# Designing an antibody against ribosomal protein S15

The starting design is an antibody Fv modelled against 30S ribosomal protein S15 from Candidatus Comchoanobacteraceae. Its heavy CDR-H3 loop pairs with a target strand and rests against the neighbouring helices, with the light chain alongside.

Target: MSTDNQNIDISAYKRSENDCGSPEYQIAKLTKQIAELTGHCQQNKKDKSAIKGMVSRVNKRKKLLKYLYNTSYSTFTKIVKELKIRYRIAQ

Starting design: VH: EVQLVESGGGLVQPGGSLRLSCVASGFTLSEFIMNWVRQAPGKGLEWLSYIRPDGNNIYYADSVKGRFTISRDNAKNSMYLQMNSLRAEDTAVYYCVRQGLVFDEDNEALLTISWGQGTLVTVSS VL: DIVMTQSPLSLPVTPGEPASISCRSSQSLSSEIFIPVDWYLQKPGQSPQLLIYLTSDRYSGVPDRFSGSGSGTDFTLKISRVEAEDVGVYYCMQHSRRFTFGQGTRLEIK

Co-folded model of the target and the binder:
Amino acid sequence: MSTDNQNIDISAYKRSENDCGSPEYQIAKLTKQIAELTGHCQQNKKDKSAIKGMVSRVNKRKKLLKYLYNTSYSTFTKIVKELKIRYRIAQ
Amino acid sequence: EVQLVESGGGLVQPGGSLRLSCVASGFTLSEFIMNWVRQAPGKGLEWLSYIRPDGNNIYYADSVKGRFTISRDNAKNSMYLQMNSLRAEDTAVYYCVRQGLVFDEDNEALLTISWGQGTLVTVSS
Amino acid sequence: DIVMTQSPLSLPVTPGEPASISCRSSQSLSSEIFIPVDWYLQKPGQSPQLLIYLTSDRYSGVPDRFSGSGSGTDFTLKISRVEAEDVGVYYCMQHSRRFTFGQGTRLEIK
């Protein structure tokens, strides 16, 4: 699962060739980076800088996912499935 | 604990006005899509309005457009529905409904739709 | 707006027998993984409570005798064995954009 996310083609999530800021593009980019850092941190458990970097990216992605859900439900559902982001329903 | 408490319902004459309040606790209201939904006696559920976190996305059902105004006050963690030019057909229980995405301690996305208990508005001579 | 049409509107059921409620949308609601159709039960005197979300996923604590399915424009809630506590009005709702609700199906014990 995380290894598969290291192979994401993030350019596929651009709205246009010049897109560098769309939420779905940023989420895809962060997901790839998180997968790469997860692999590194598993092999280098004492690298606190890499662990902080991974946590920072997870938190940034969460904020973008909330924004995307609130603004474009269809894009949110597509990217959650394609990037295999885990979810459940709570009351 | 997530809670939504509606208040401000009551008896009003046709043509009158009421302001409903929805006070939220356990979450930051301005981070969620907040909805008003009503149910007339013996009838089904009717969506009325929402306000989205980005501030400029406010929408109304045609049945209330021009008469009802949704708003929020972030300092009081509250949402409001100002209801003007009330008609008999506006008689209903009014629900505050939270809609949004949160993340749990394991960083799993949680899709939420949460309802308050409702406040009764009766429009009658 | 997307119109949700339920059938039947009244559903008398003998306890222990199955029940099935249909909901049809005026537009296709398919997405590849999240079909944004939920089912609610409103018991007498209560607020609506969630049973099924995203077409087929049971909410926590909902008995496994409740199931949902569907795609495109056609959605179904099934109760494999109706119990007395299942009495109330069942609503389908879509939330791909604004909420819209079906008219409700009143389930009664006969």

Numbering is sequential along each chain. Antibody residues are marked heavy or light, and unmarked residues are the target's. Every structure and outcome here is a computed prediction, untested by experiment. Each trial modifies the template, the best design so far.

1. In CDR-H3, heavy F103 lies against K62, L65 and K66, while heavy L111 contacts Y69, F76, Y87 and I89. Is heavy F103→W + heavy L111→Q a predicted downgrade? Yes, a large one, with no reliable binding pose. Glutamine probably suits the aromatic surroundings poorly, though the bulkier tryptophan could also be responsible.

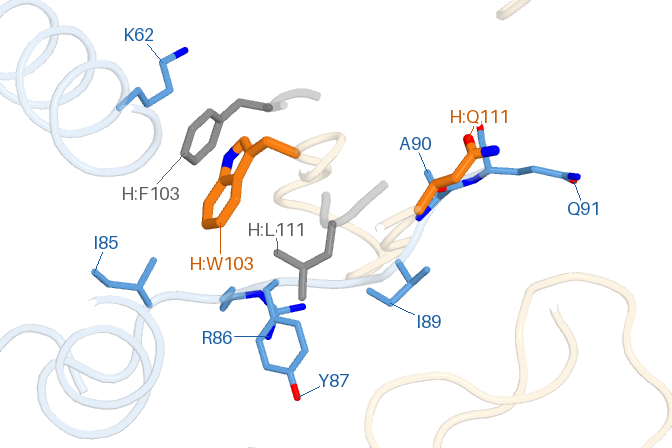
Heavy F103→W + heavy L111→Q, overlaid on the earlier pose near K62, Y87 and I89, with old side chains gray, new ones orange and target residues blue. Here and below, any dashes link polar atoms that lie close in one sampled model; the text follows the consensus of the predictions, so the two can differ.

2. Heavy A109 touches Y87 and forms backbone hydrogen bonds with R86 and R88. Light F34, in CDR-L1, meets T77, V80 and Y87. If the budget covers only predicted improvements, does heavy A109→W + light F34→S qualify? It doesn't; predicted binding falls sharply and the pose becomes uncertain. Tryptophan may crowd the paired strands, while serine gives up a broad hydrophobic face.

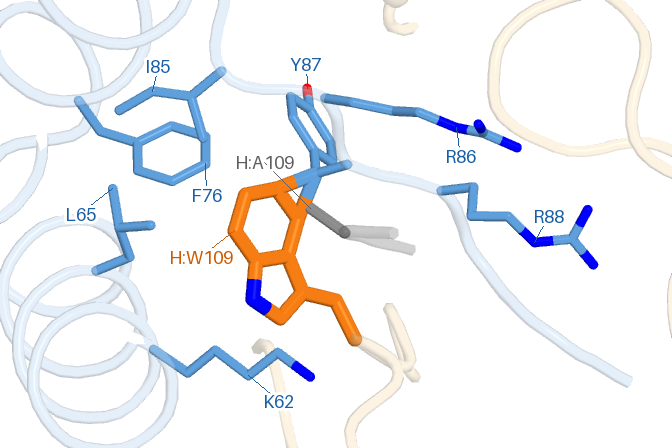
Heavy A109→W near L65, F76 and Y87.

3. Heavy F103 covers L65 and its flanking lysines, and heavy L111 sits among the target's aromatic rings. True or false: heavy F103→P + heavy L111→R boosts predicted affinity. False; it drops steeply, and no dependable pose emerges. Proline may distort the loop, and arginine would bring charge into a hydrophobic patch.

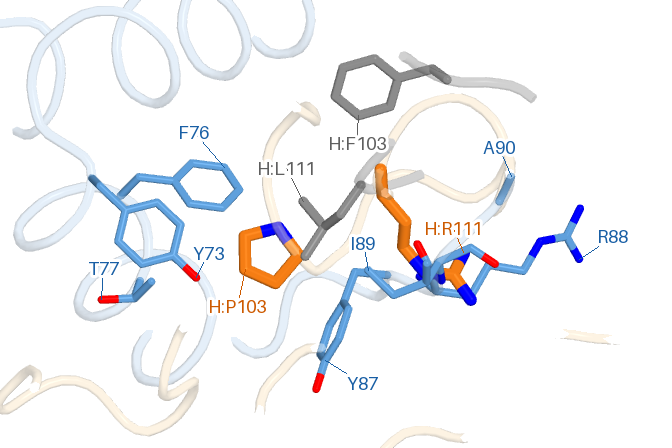
Heavy F103→P + heavy L111→R, overlaid on the earlier pose near F76, Y87 and I89.

4. Heavy L101, in CDR-H3, nestles against L65, K66, Y69 and F76, while light D57, in CDR-L2, grazes Y87. Does heavy L101→F + light D57→L raise, lower or preserve predicted binding? It lowers it greatly, leaving the placement unresolved. The ring may be too large for this site, though losing the aspartate could matter too.

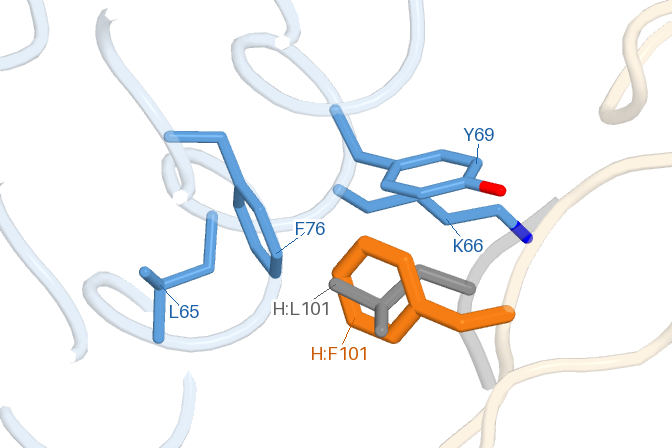
Heavy L101→F beside L65, K66, Y69 and F76.

5. Light I33, in CDR-L1, leans on K81, and light S96, in CDR-L3, brushes Y73. Should light I33→M + light S96→D count as a downgrade? No, it is predicted to be a lateral move, so the template stays. Both replacements keep the same contacts, suggesting tolerant positions at the interface's edge.

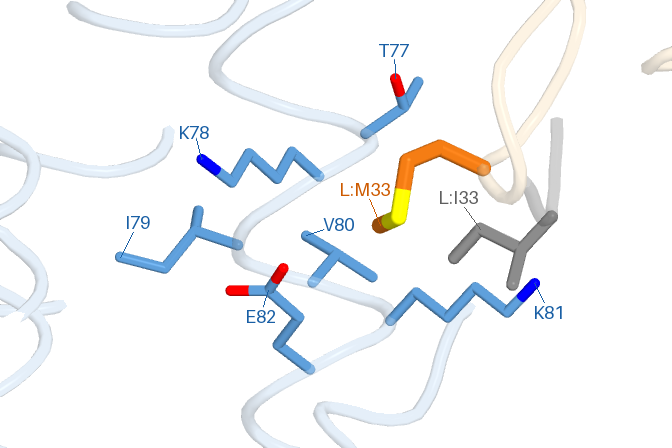
Light I33→M near K78 and K81.

6. Heavy P53, in CDR-H2, rests on N70, and heavy A109 pairs with the target strand beside Y87. Does heavy P53→K + heavy A109→T earn a place among predicted improvements? It doesn't; modelled binding is far weaker, without a trustworthy pose. Removing proline may loosen its loop, or threonine's hydroxyl may fit poorly against Y87.

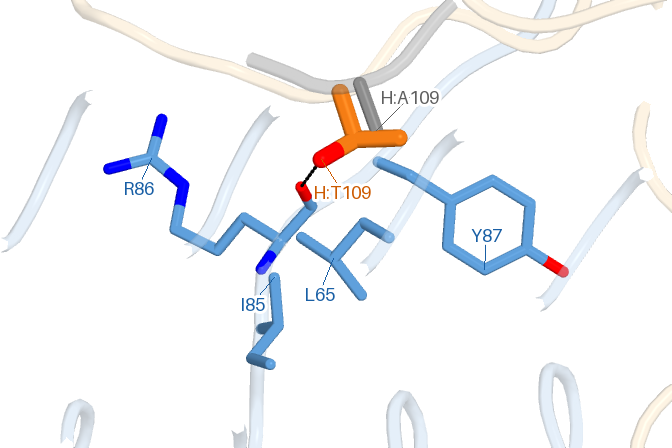
Heavy A109→T near L65, R86 and Y87.

7. Heavy R52, in CDR-H2, only skims N70 and T71, while heavy Q99, in CDR-H3, contacts Y69. True or false: heavy R52→N + heavy Q99→Y strengthens predicted binding. False; it weakens greatly, and the antibody cannot be placed with confidence. Tyrosine may need more room than Y69 allows, but the shortened heavy R52 side chain cannot be ruled out.

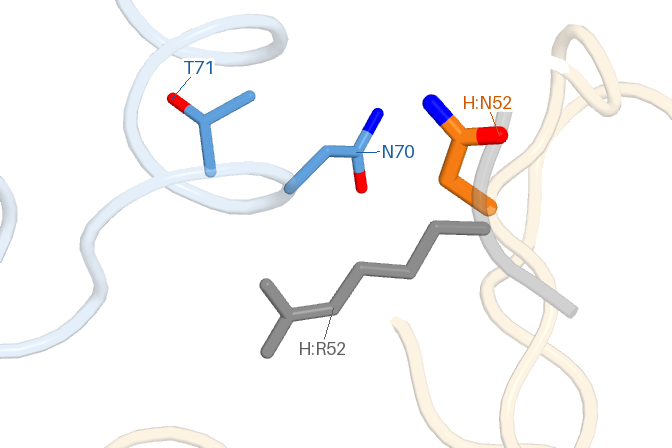
Heavy R52→N beside N70 and T71.

8. Heavy L111 contacts Y69, F76, Y87 and I89, and light H95, in CDR-L3, just reaches Y73. Does heavy L111→I + light H95→M raise, lower or preserve predicted binding? It raises it, and the variant becomes the template. Isoleucine keeps Y69, I89 and the backbone bonds to R88 and A90, but loses F76 and Y87. Methionine brushes Y69 and Y73, and light E32 gains S74. These contacts don't clearly explain the gain, although isoleucine's preference for strands may help.

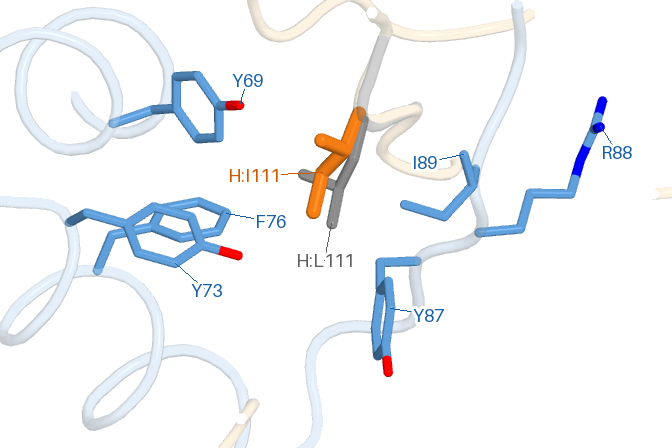
Heavy L111→I among Y69, F76, Y87 and I89.

9. Heavy A109 touches Y87 and bonds to the backbone of R86 and R88, while heavy L110 lies against R88 and A90. Is heavy A109→L + heavy L110→V a predicted downgrade? No, an upgrade, and both changes carry forward. The new leucine reaches F76 as well as Y87, keeping the R88 bond but losing the one to R86. Valine retains its predecessor's contacts. Leucine plausibly fills hydrophobic space without tryptophan's bulk or threonine's polarity, while valine may steady the strand.

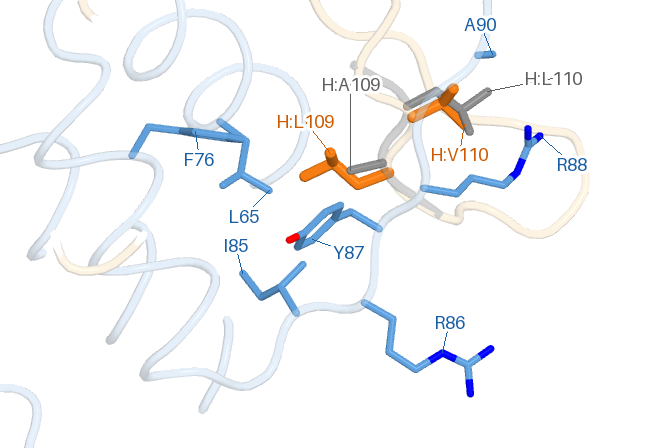
Heavy A109→L + heavy L110→V near F76, Y87, R88 and A90.

10. Heavy I33, in CDR-H1, touches N70, and heavy Q99 touches Y69. With room only for predicted gains, does heavy I33→F + heavy Q99→Y qualify? It doesn't; predicted binding drops a long way. Phenylalanine finds no stable contact, and tyrosine scarcely reaches Y69. Light L54 also loses Y87, and light Y59 loses A90, so the added bulk may shift the whole antibody. Heavy Q99→Y is now suspect in two trials, though never tested alone.

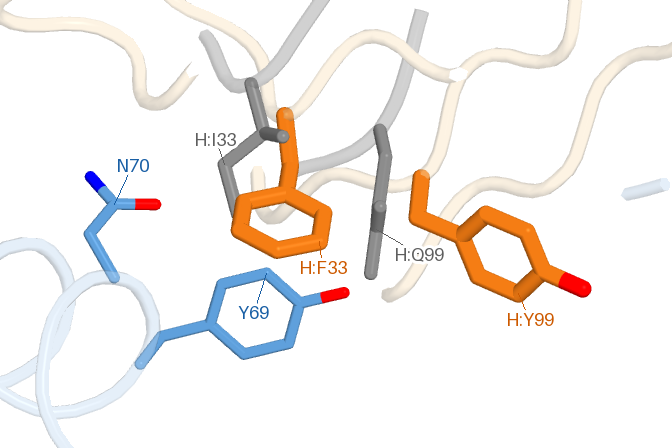
Heavy I33→F + heavy Q99→Y beside Y69 and N70.

11. Heavy I33 contacts N70, while light Y59, in CDR-L2, covers I89, A90 and Q91 and hydrogen-bonds to the Q91 backbone. True or false: heavy I33→T + light Y59→A boosts predicted affinity. False; it stays about level, and neither change is kept. Threonine hydrogen-bonds to N70, and alanine retains only I89. Either the tyrosine contributes little, or the new bond offsets its loss.

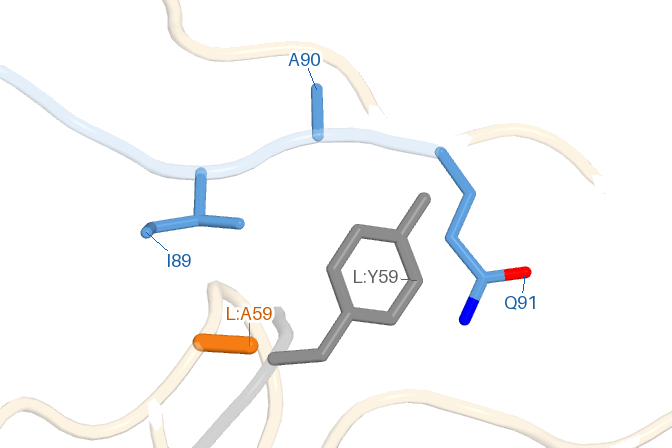
Light Y59→A near I89, A90 and Q91.

12. Heavy L101 meets L65, K66, Y69 and F76, and light Y59 still covers I89 through Q91. Does heavy L101→V + light Y59→A raise, lower or preserve predicted binding? It raises it, giving a new template. Valine loses only L65, alanine keeps I89, and light S60 gains a hydrogen bond to the I89 backbone. Heavy I33, heavy I111 and light L54 lose N70, Y69 and Y87 respectively. Smaller side chains may let the antibody settle differently. The previous trial hints that valine matters, but does not isolate it.

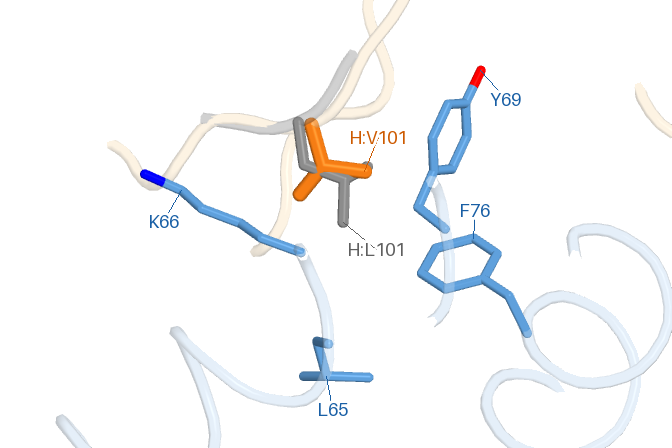
Heavy L101→V beside L65, K66, Y69 and F76.

13. Heavy I58, in CDR-H2, has no lasting target contact, and light I33 now rests on K78. Would heavy I58→T + light I33→L be a downgrade? No, predicted binding is essentially unchanged, and the template stands. Threonine also makes no stable contact, while leucine touches K78 and E82. Both positions seem peripheral.

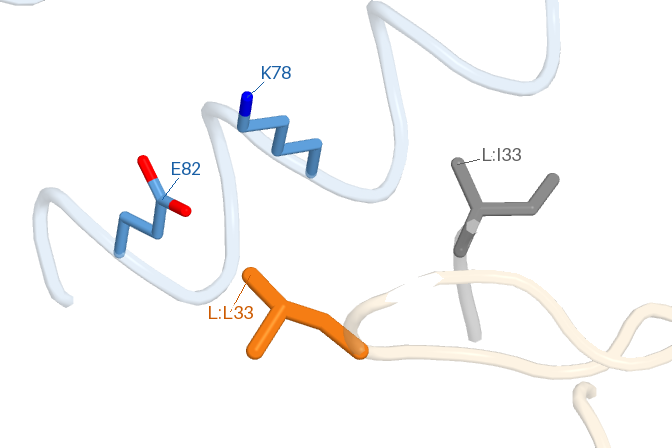
Light I33→L near K78 and E82, with the old binder overlaid on the new pose.

14. Heavy V101 sits against K66, Y69 and F76, while heavy S114, in CDR-H3, grazes Q91. Does heavy V101→D + heavy S114→Q make a budget reserved for predicted gains? It doesn't; modelled binding falls heavily, with no convincing pose. Despite nearby K66, burying a carboxylate against aromatic rings is probably costly, though the glutamine may contribute.

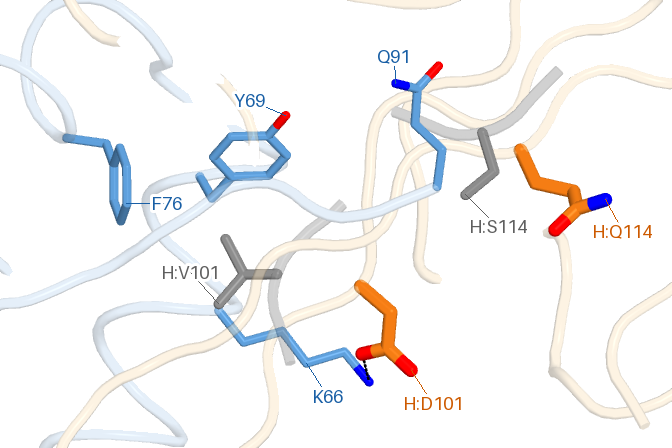
Heavy V101→D + heavy S114→Q near K66, Y69, F76 and Q91.

15. In CDR-H3, heavy Q99 rests on Y69 and hydrogen-bonds to it, and heavy N107 hydrogen-bonds to K62. True or false: heavy Q99→H + heavy N107→S improves predicted affinity. False; it holds about steady, so the template remains. Serine preserves the K62 bond, while histidine only brushes Y69. Light Y53 gains contact with Y87, and heavy E108 loses its packing against R88. These shifts may roughly cancel.

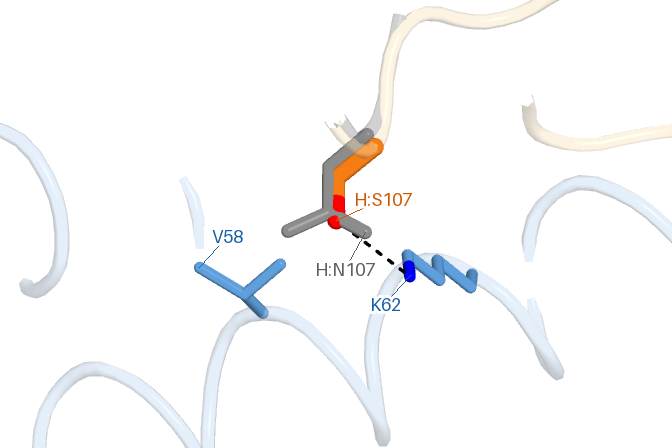
Heavy N107→S near V58 and K62.

The best design comes from trial 12 and carries heavy L101→V + heavy A109→L + heavy L110→V + heavy L111→I + light Y59→A + light H95→M. It is predicted to bind far better than the start, with a confidently modelled interface.

Final design: VH: EVQLVESGGGLVQPGGSLRLSCVASGFTLSEFIMNWVRQAPGKGLEWLSYIRPDGNNIYYADSVKGRFTISRDNAKNSMYLQMNSLRAEDTAVYYCVRQGVVFDEDNELVITISWGQGTLVTVSS VL: DIVMTQSPLSLPVTPGEPASISCRSSQSLSSEIFIPVDWYLQKPGQSPQLLIYLTSDRASGVPDRFSGSGSGTDFTLKISRVEAEDVGVYYCMQMSRRFTFGQGTRLEIK

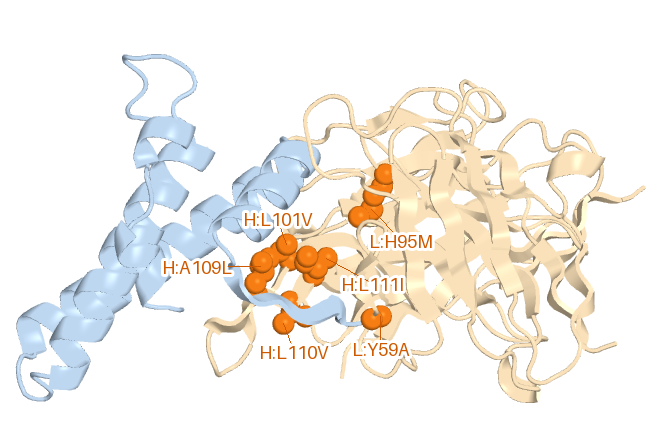
The final complex, with the target pale blue, the binder pale orange and side chains that differ from the start as orange spheres.

For this target, the predictions favor a CDR-H3 that pairs with the backbone of R88 and A90 and presents aliphatic side chains to the aromatic patch. Heavy V101 meets Y69 and F76, heavy L109 and heavy I111 meet F76 and Y87 in the final model, and heavy V110 lies along R88. Around this core, heavy F103 covers L65, a small polar residue at heavy position 107 bonds to K62, and heavy D104 and heavy E108 form salt bridges with R88. On the light chain, light F34 covers T77, light M95 meets Y73 and light D57 pairs with K81, while light position 33 accepts several hydrophobic side chains.

The predictions disfavor variants with polar or charged residues at heavy positions 101, 109 and 111, or with large rings at heavy positions 99, 101 and 109. Because every change was tried with a partner, these preferences remain inferences.